# Interface replacements in a minibinder against Pseudomonas aspartate carbamoyltransferase

The binder covers a surface of Pseudomonas aspartate carbamoyltransferase where the N-terminal loop lies beside several helices, presenting aromatic and aliphatic side chains among histidines and charged groups. The starting design is a helical minibinder of 91 residues.

Target sequence: MPFSLAATTHVFTKTAEGGIQQVVAKQPADAAQVQWVRQHLQDIRERFLKGDFSGPAHIHGQDMPGLADLKAAKPGQMAITYKDIEGGAELAFKTSDPALVAALHQWFDAQLSDHGKDAMEGDAHHSEMMNK

Starting binder sequence: MPNPAAMSKAELRRRRRELRRMIREHKRERERYEAELKALRRENKRKKRNGEDTQAVRQALVEAYWQSWFHEWMYNRSRRALAEVNRLLRR

Every structure and binding outcome here is computed, not measured. Each variant is built from the current lead, initially the starting design, and compared with it. Residues belong to the binder unless marked as the target's, and replacements lie in binder helix 2 unless stated otherwise.

## 1. W66->F + E72->D

Once W66->F + E72->D is introduced, the binder is predicted to be neither tighter nor weaker. F66 keeps the tryptophan's contacts with target F3, L5 and H40 but loses target H10, while the shorter D72 gives up the salt bridge to target R47. Both lost contacts appear dispensable here, and the current lead stays.

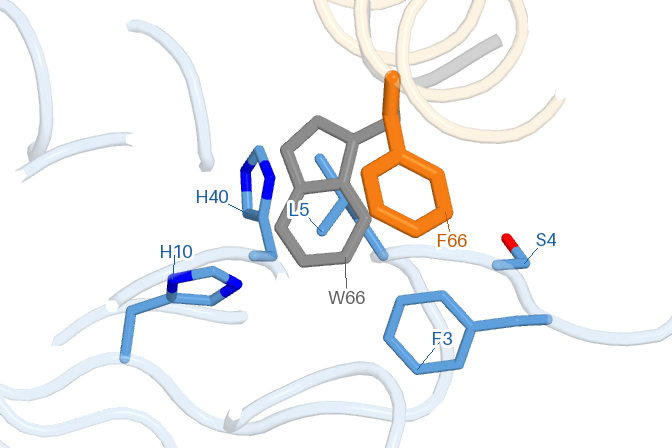
W66->F, with the old side chain gray, the new one orange, and target F3, S4, L5, H10 and H40 blue. The close-ups each come from a single predicted structure, whose polar contacts are dashed; the description keeps to bonds found in a majority of the models.

## 2. E34->V + L61->F

With E34->V + L61->F in place, predicted binding is far weaker than for the current lead. E34, in helix 1, only grazes target H58, as L61 does target I59. The variant cannot be placed reliably, and these marginal contacts do not explain the loss.

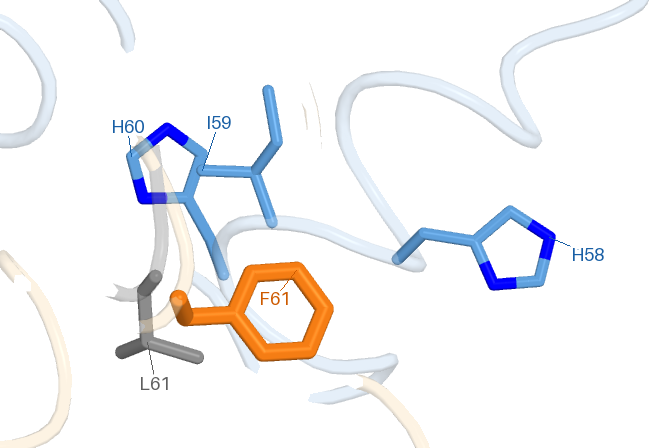
L61->F beside target H58, I59 and H60.

## 3. E63->D + E72->N

The variant E63->D + E72->N is predicted to bind more weakly than the current lead. E63 hydrogen-bonds to the backbone of target L5 and A6, and E72 pairs with target R47. Shortening one acid and neutralizing the other may weaken these links, although the new binding geometry is uncertain.

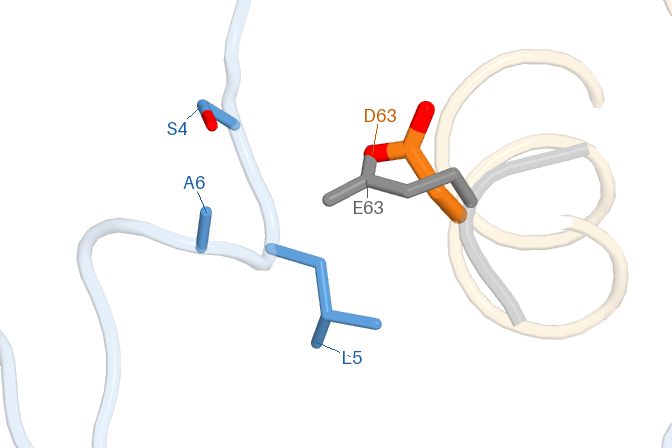
E63->D beside target S4, L5 and A6.

## 4. V62->I + M74->G

For V62->I + M74->G, binding is expected to fall. V62 rests against target L5 and M74 against target W36, whereas the variant has no dependable placement. Glycine removes a packing side chain and tends to destabilize helices, but the added bulk of isoleucine could also contribute.

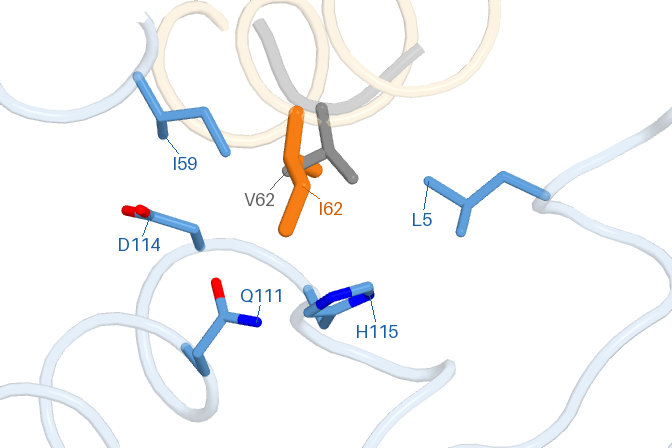
V62->I among target L5, I59, Q111, D114 and H115.

## 5. F70->Y + E72->K

Once F70->Y + E72->K is introduced, the modelled binder becomes much weaker. Its position is unresolved, but tyrosine adds a hydroxyl where F70 meets the largely nonpolar target P2, F3 and W36. Lysine puts a positive charge where E72 pairs with target R47. Either could be unfavorable.

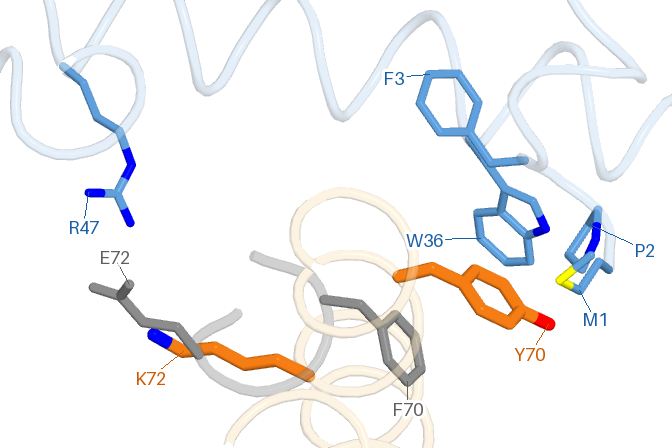
F70->Y + E72->K with target M1, P2, F3, W36 and R47.

## 6. E63->L + F70->L

With E63->L + F70->L in place, computed binding is far weaker than for the current lead. No reliable complex emerges. The L63 side chain cannot hydrogen-bond to the target backbone as E63 does, and L70 lacks a flat ring to set against target F3 and W36.

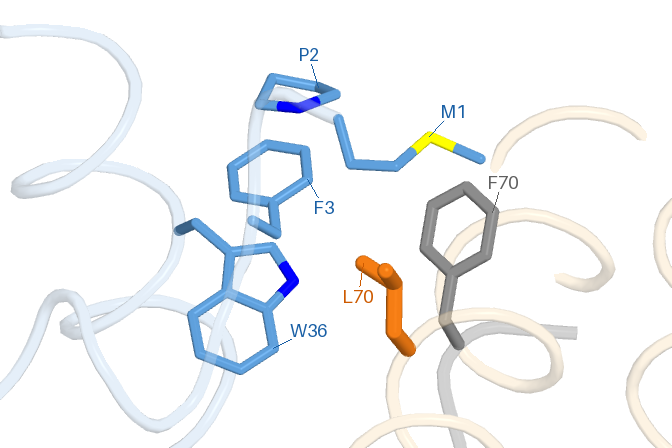
F70->L beside target M1, P2, F3 and W36.

## 7. E63->V + F70->L

The variant E63->V + F70->L is predicted to bind much more weakly than the current lead. Again the geometry is uncertain, and both the polar partner of the target L5 backbone and the ring beside target F3 are gone. The shared F70->L may be responsible, but so may a nonpolar residue at position 63.

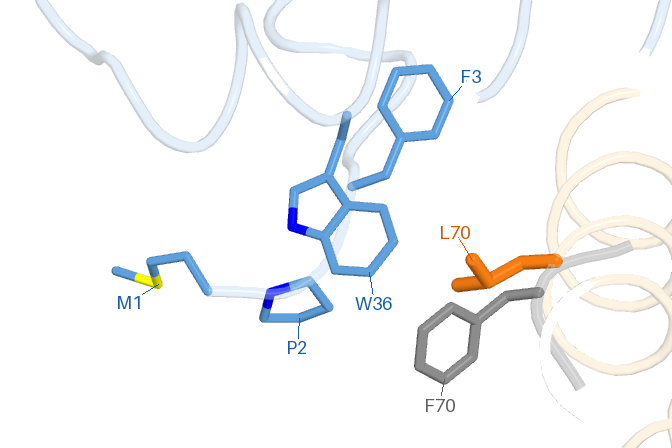
F70->L with target M1, P2, F3 and W36.

## 8. Q59->H + W73->F

For Q59->H + W73->F, binding is expected to rise. Whereas Q59 only brushes target D114 and H115, H59 lies against target L5 and H115 and hydrogen-bonds to target D118. An imidazole, able both to pack and to hydrogen-bond, plausibly suits this mixed patch.

F73 keeps target Q39, though it and W69 lose contact with target W36, and Q55 gains a hydrogen bond to the backbone of target S113. Neither replacement is tested alone, and both pass into the new current lead.

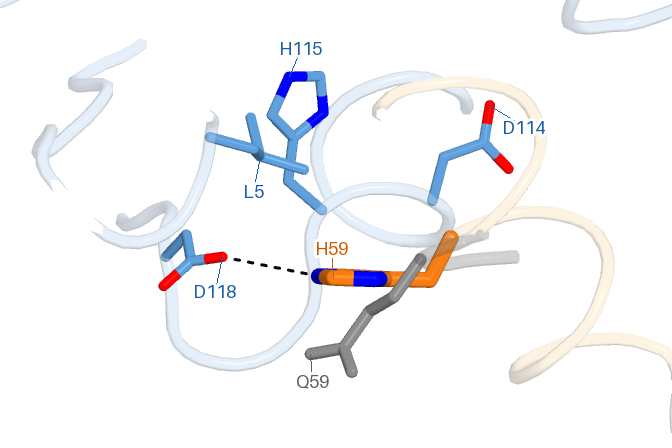
Q59->H among target L5, D114, H115 and D118.

## 9. W69->Q + F70->H

Once W69->Q + F70->H is introduced, the binder is predicted to become weaker. W69 spans target F3, Q39, H40 and D43 and hydrogen-bonds to the last, whereas Q69 meets only target W36. H70 retains target F3 and W36 but loses target P2. New polar contacts, including a salt bridge from K48 to target D63, apparently fail to offset the lost packing.

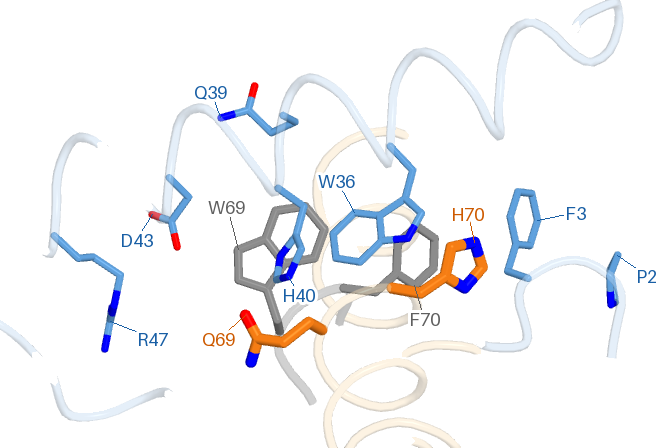
W69->Q + F70->H with target P2, F3, W36, Q39, H40 and D43.

## 10. Q55->V + E63->N

With Q55->V + E63->N in place, modelled binding is weaker than for the current lead. Valine loses the hydrogen bonds from Q55 to the backbone of target S113 and D114. E63 contacts target M1, S4 and L5 and bonds to the target L5 backbone, while N63 scarcely reaches that residue. Losing these backbone anchors is a likely cause.

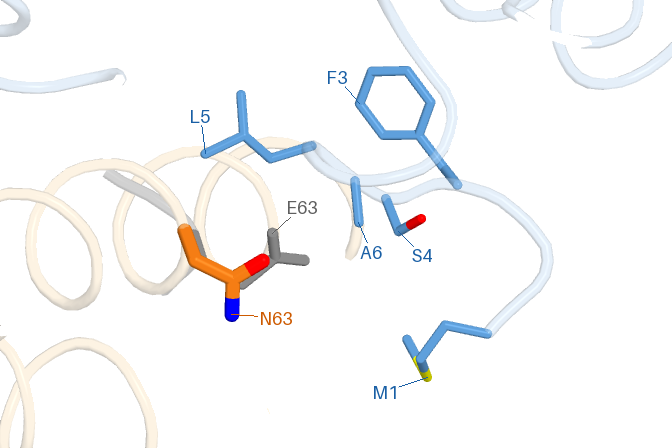
E63->N beside target M1, F3, S4, L5 and A6.

## 11. V62->K + W69->I

The variant V62->K + W69->I is predicted to bind far more weakly than the current lead. Its placement is unreliable. Lysine brings a long, charged chain to where V62 fits against target L5 and H115. Isoleucine cannot reproduce the broad face of W69 or its hydrogen bond to target D43, so either change could account for the loss.

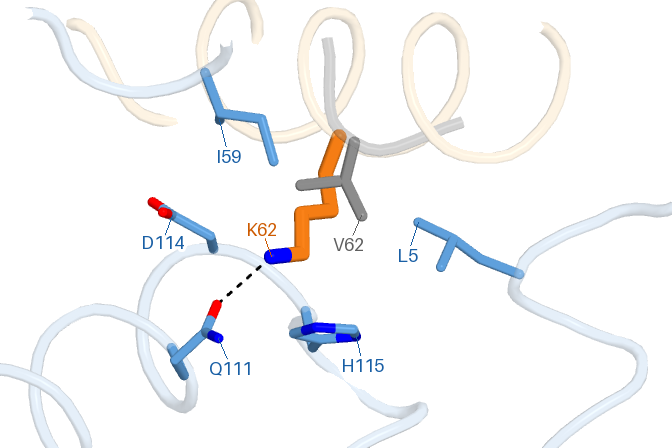
V62->K among target L5, I59, Q111, D114 and H115.

## 12. V62->H + E63->D

For V62->H + E63->D, binding is expected to hold. H62 leaves target L5, contacts target I59, and hydrogen-bonds to target Q111, D114 and H115. Meanwhile, D63 only skims target L5, and Q55 loses its bond to the target S113 backbone. Gains and losses seem to cancel, and the current lead is kept.

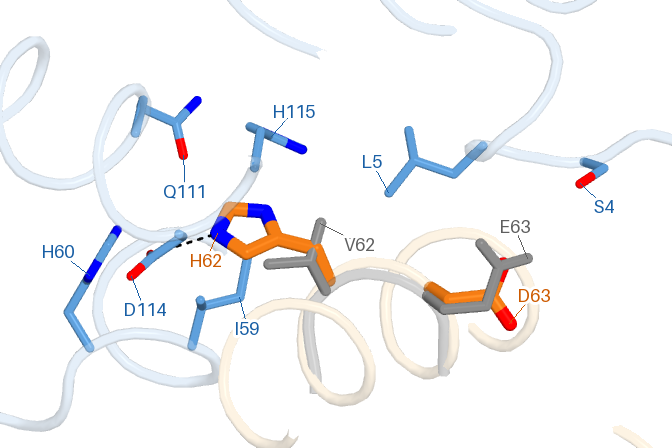
V62->H + E63->D with target S4, L5, I59, Q111, D114 and H115.

## 13. E63->D + Y65->D

Once E63->D + Y65->D is introduced, the binder is predicted to become tighter. D63 keeps its packing and backbone hydrogen bond with target L5 but loses target M1 and S4. D65 keeps target I59 and loses target G55, and W66 parts from target L5. These reduced contacts do not explain the improvement. The variant becomes the current lead.

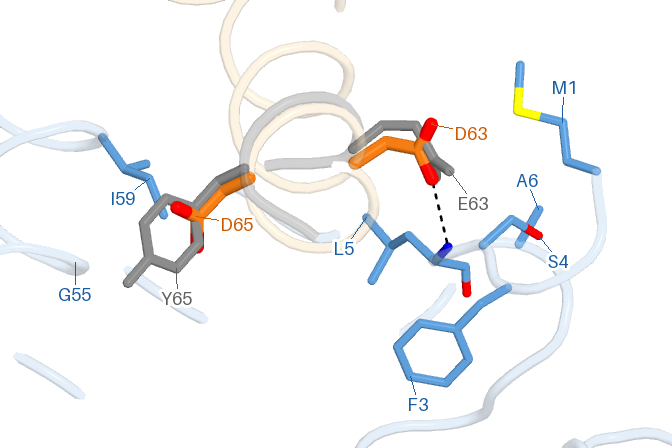
E63->D + Y65->D with target M1, S4, L5, G55 and I59.

## 14. Q67->E + F73->I

With Q67->E + F73->I in place, predicted binding is far weaker than for the current lead. Q67 hydrogen-bonds to the backbone of target F3, and F73 lies against target Q39. Glutamate lacks the amide's donor group and isoleucine lacks the ring, but without a trustworthy complex either explanation is tentative.

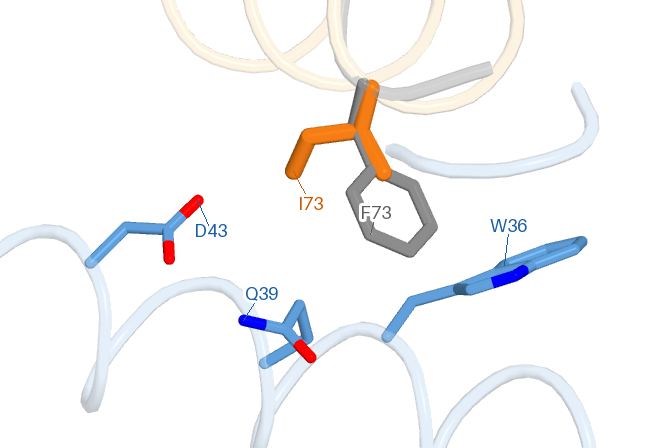
F73->I, laid onto the earlier design's pose, with target W36, Q39 and D43.

## 15. R58->Y + M74->N

The variant R58->Y + M74->N is predicted to bind more weakly than the current lead. R58 hydrogen-bonds to target S113 and forms a salt bridge with target D114. Y58 instead contacts target I59, H60, D114 and H115 and bonds to target Q111, while Q55 loses its backbone hydrogen bonds. Position 74 makes little contact in either design. The lost polar network may outweigh the gains, which include a restored salt bridge from E72 to target R47.

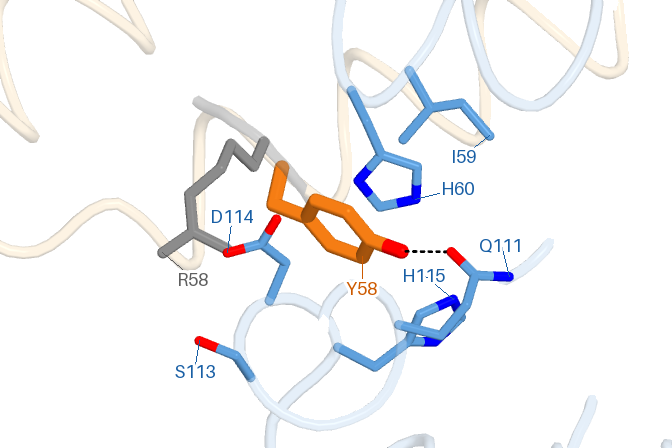
R58->Y among target I59, H60, Q111, S113, D114 and H115.

## 16. H59->V + F70->L

For H59->V + F70->L, binding is expected to fall sharply. The variant has no well-defined position on the target. Valine cannot supply the hydrogen bond from H59 to target D118, and leucine removes the ring beside target P2, F3 and W36, so separate parts of the interface may suffer together.

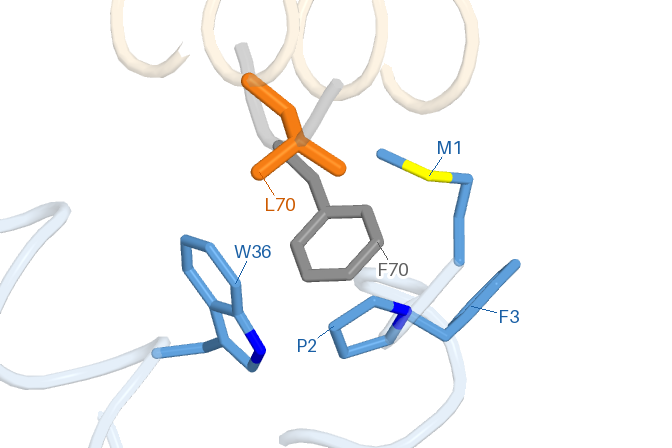
F70->L near target M1, P2, F3 and W36.

## 17. H59->G + F70->Y

Once H59->G + F70->Y is introduced, the modelled binder becomes far weaker. G59 loses target L5, H115 and D118 and only grazes target D114, while Y70 keeps target W36 but loses target P2 and F3. The binder shifts, bringing W66 and F73 against target W36, which apparently does not compensate.

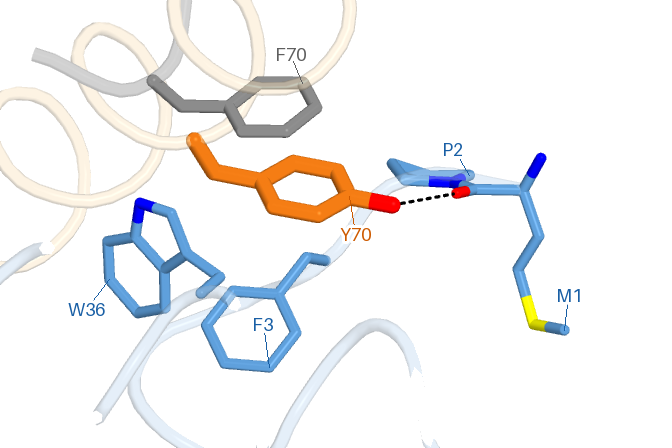
F70->Y beside target M1, P2, F3 and W36.

## 18. W69->Q + F70->H

With W69->Q + F70->H in place, predicted binding is stronger than for the current lead. As in variant 9, Q69 trades the tryptophan's broad contacts for target W36, and H70 keeps target F3 and W36. Here, however, W66 gains target S4 and L5, and H26 in helix 1 reaches target F3. Q55 and R58 each lose a backbone hydrogen bond, and H59 leaves target L5.

The sequence differs from variant 9 only by E63->D + Y65->D, which may let the helix settle differently against the target's N-terminal loop. Both new replacements are kept.

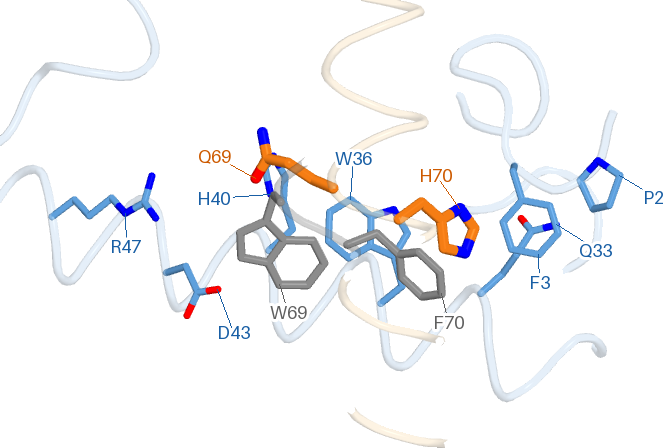
W69->Q + F70->H with target P2, F3, Q33, W36, H40 and D43.

## The final design and the target's preferences

Variant 18 is the best overall, with predicted binding far stronger than at the start and a confidently modelled interface. It carries Q59->H + E63->D + Y65->D + W69->Q + F70->H + W73->F.

Final binder sequence: MPNPAAMSKAELRRRRRELRRMIREHKRERERYEAELKALRRENKRKKRNGEDTQAVRHALVDADWQSQHHEFMYNRSRRALAEVNRLLRR

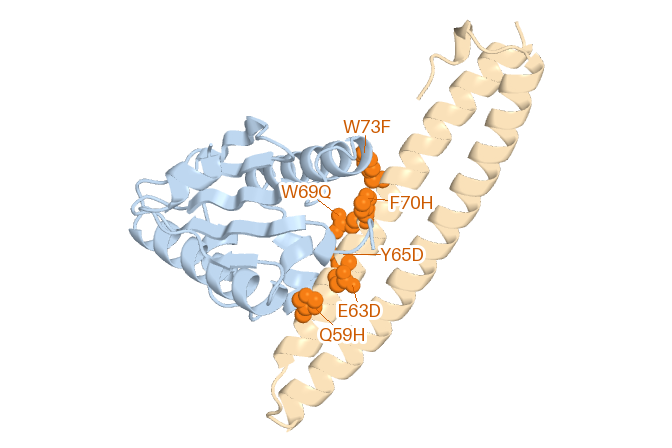
The final complex, with the target pale blue, the binder pale orange, and side chains that differ from the start as orange spheres.

The predictions favor a helix that combines polar anchors with aromatic packing. Toward target S113 to D118, they favor a hydrogen-bonding Q55, a positive R58 and a histidine at 59. Position 62 accepts valine or, alongside D63, histidine, and position 63 suits an acid that can bond to the target L5 backbone. Position 66 takes tryptophan or phenylalanine between target L5 and H40. Rings also suit positions 70 (phenylalanine or histidine) and 73, against target F3, W36 and Q39. Q69 with H70 is favored only once D63 and D65 are present.

Because replacements come in pairs, the warnings are provisional. The predictions disfavor variants with leucine or tyrosine at 70, an uncharged residue at 63, lysine at 62, or glutamate at 67 with isoleucine at 73, as well as those that remove the polar anchors at 55, 58 and 59.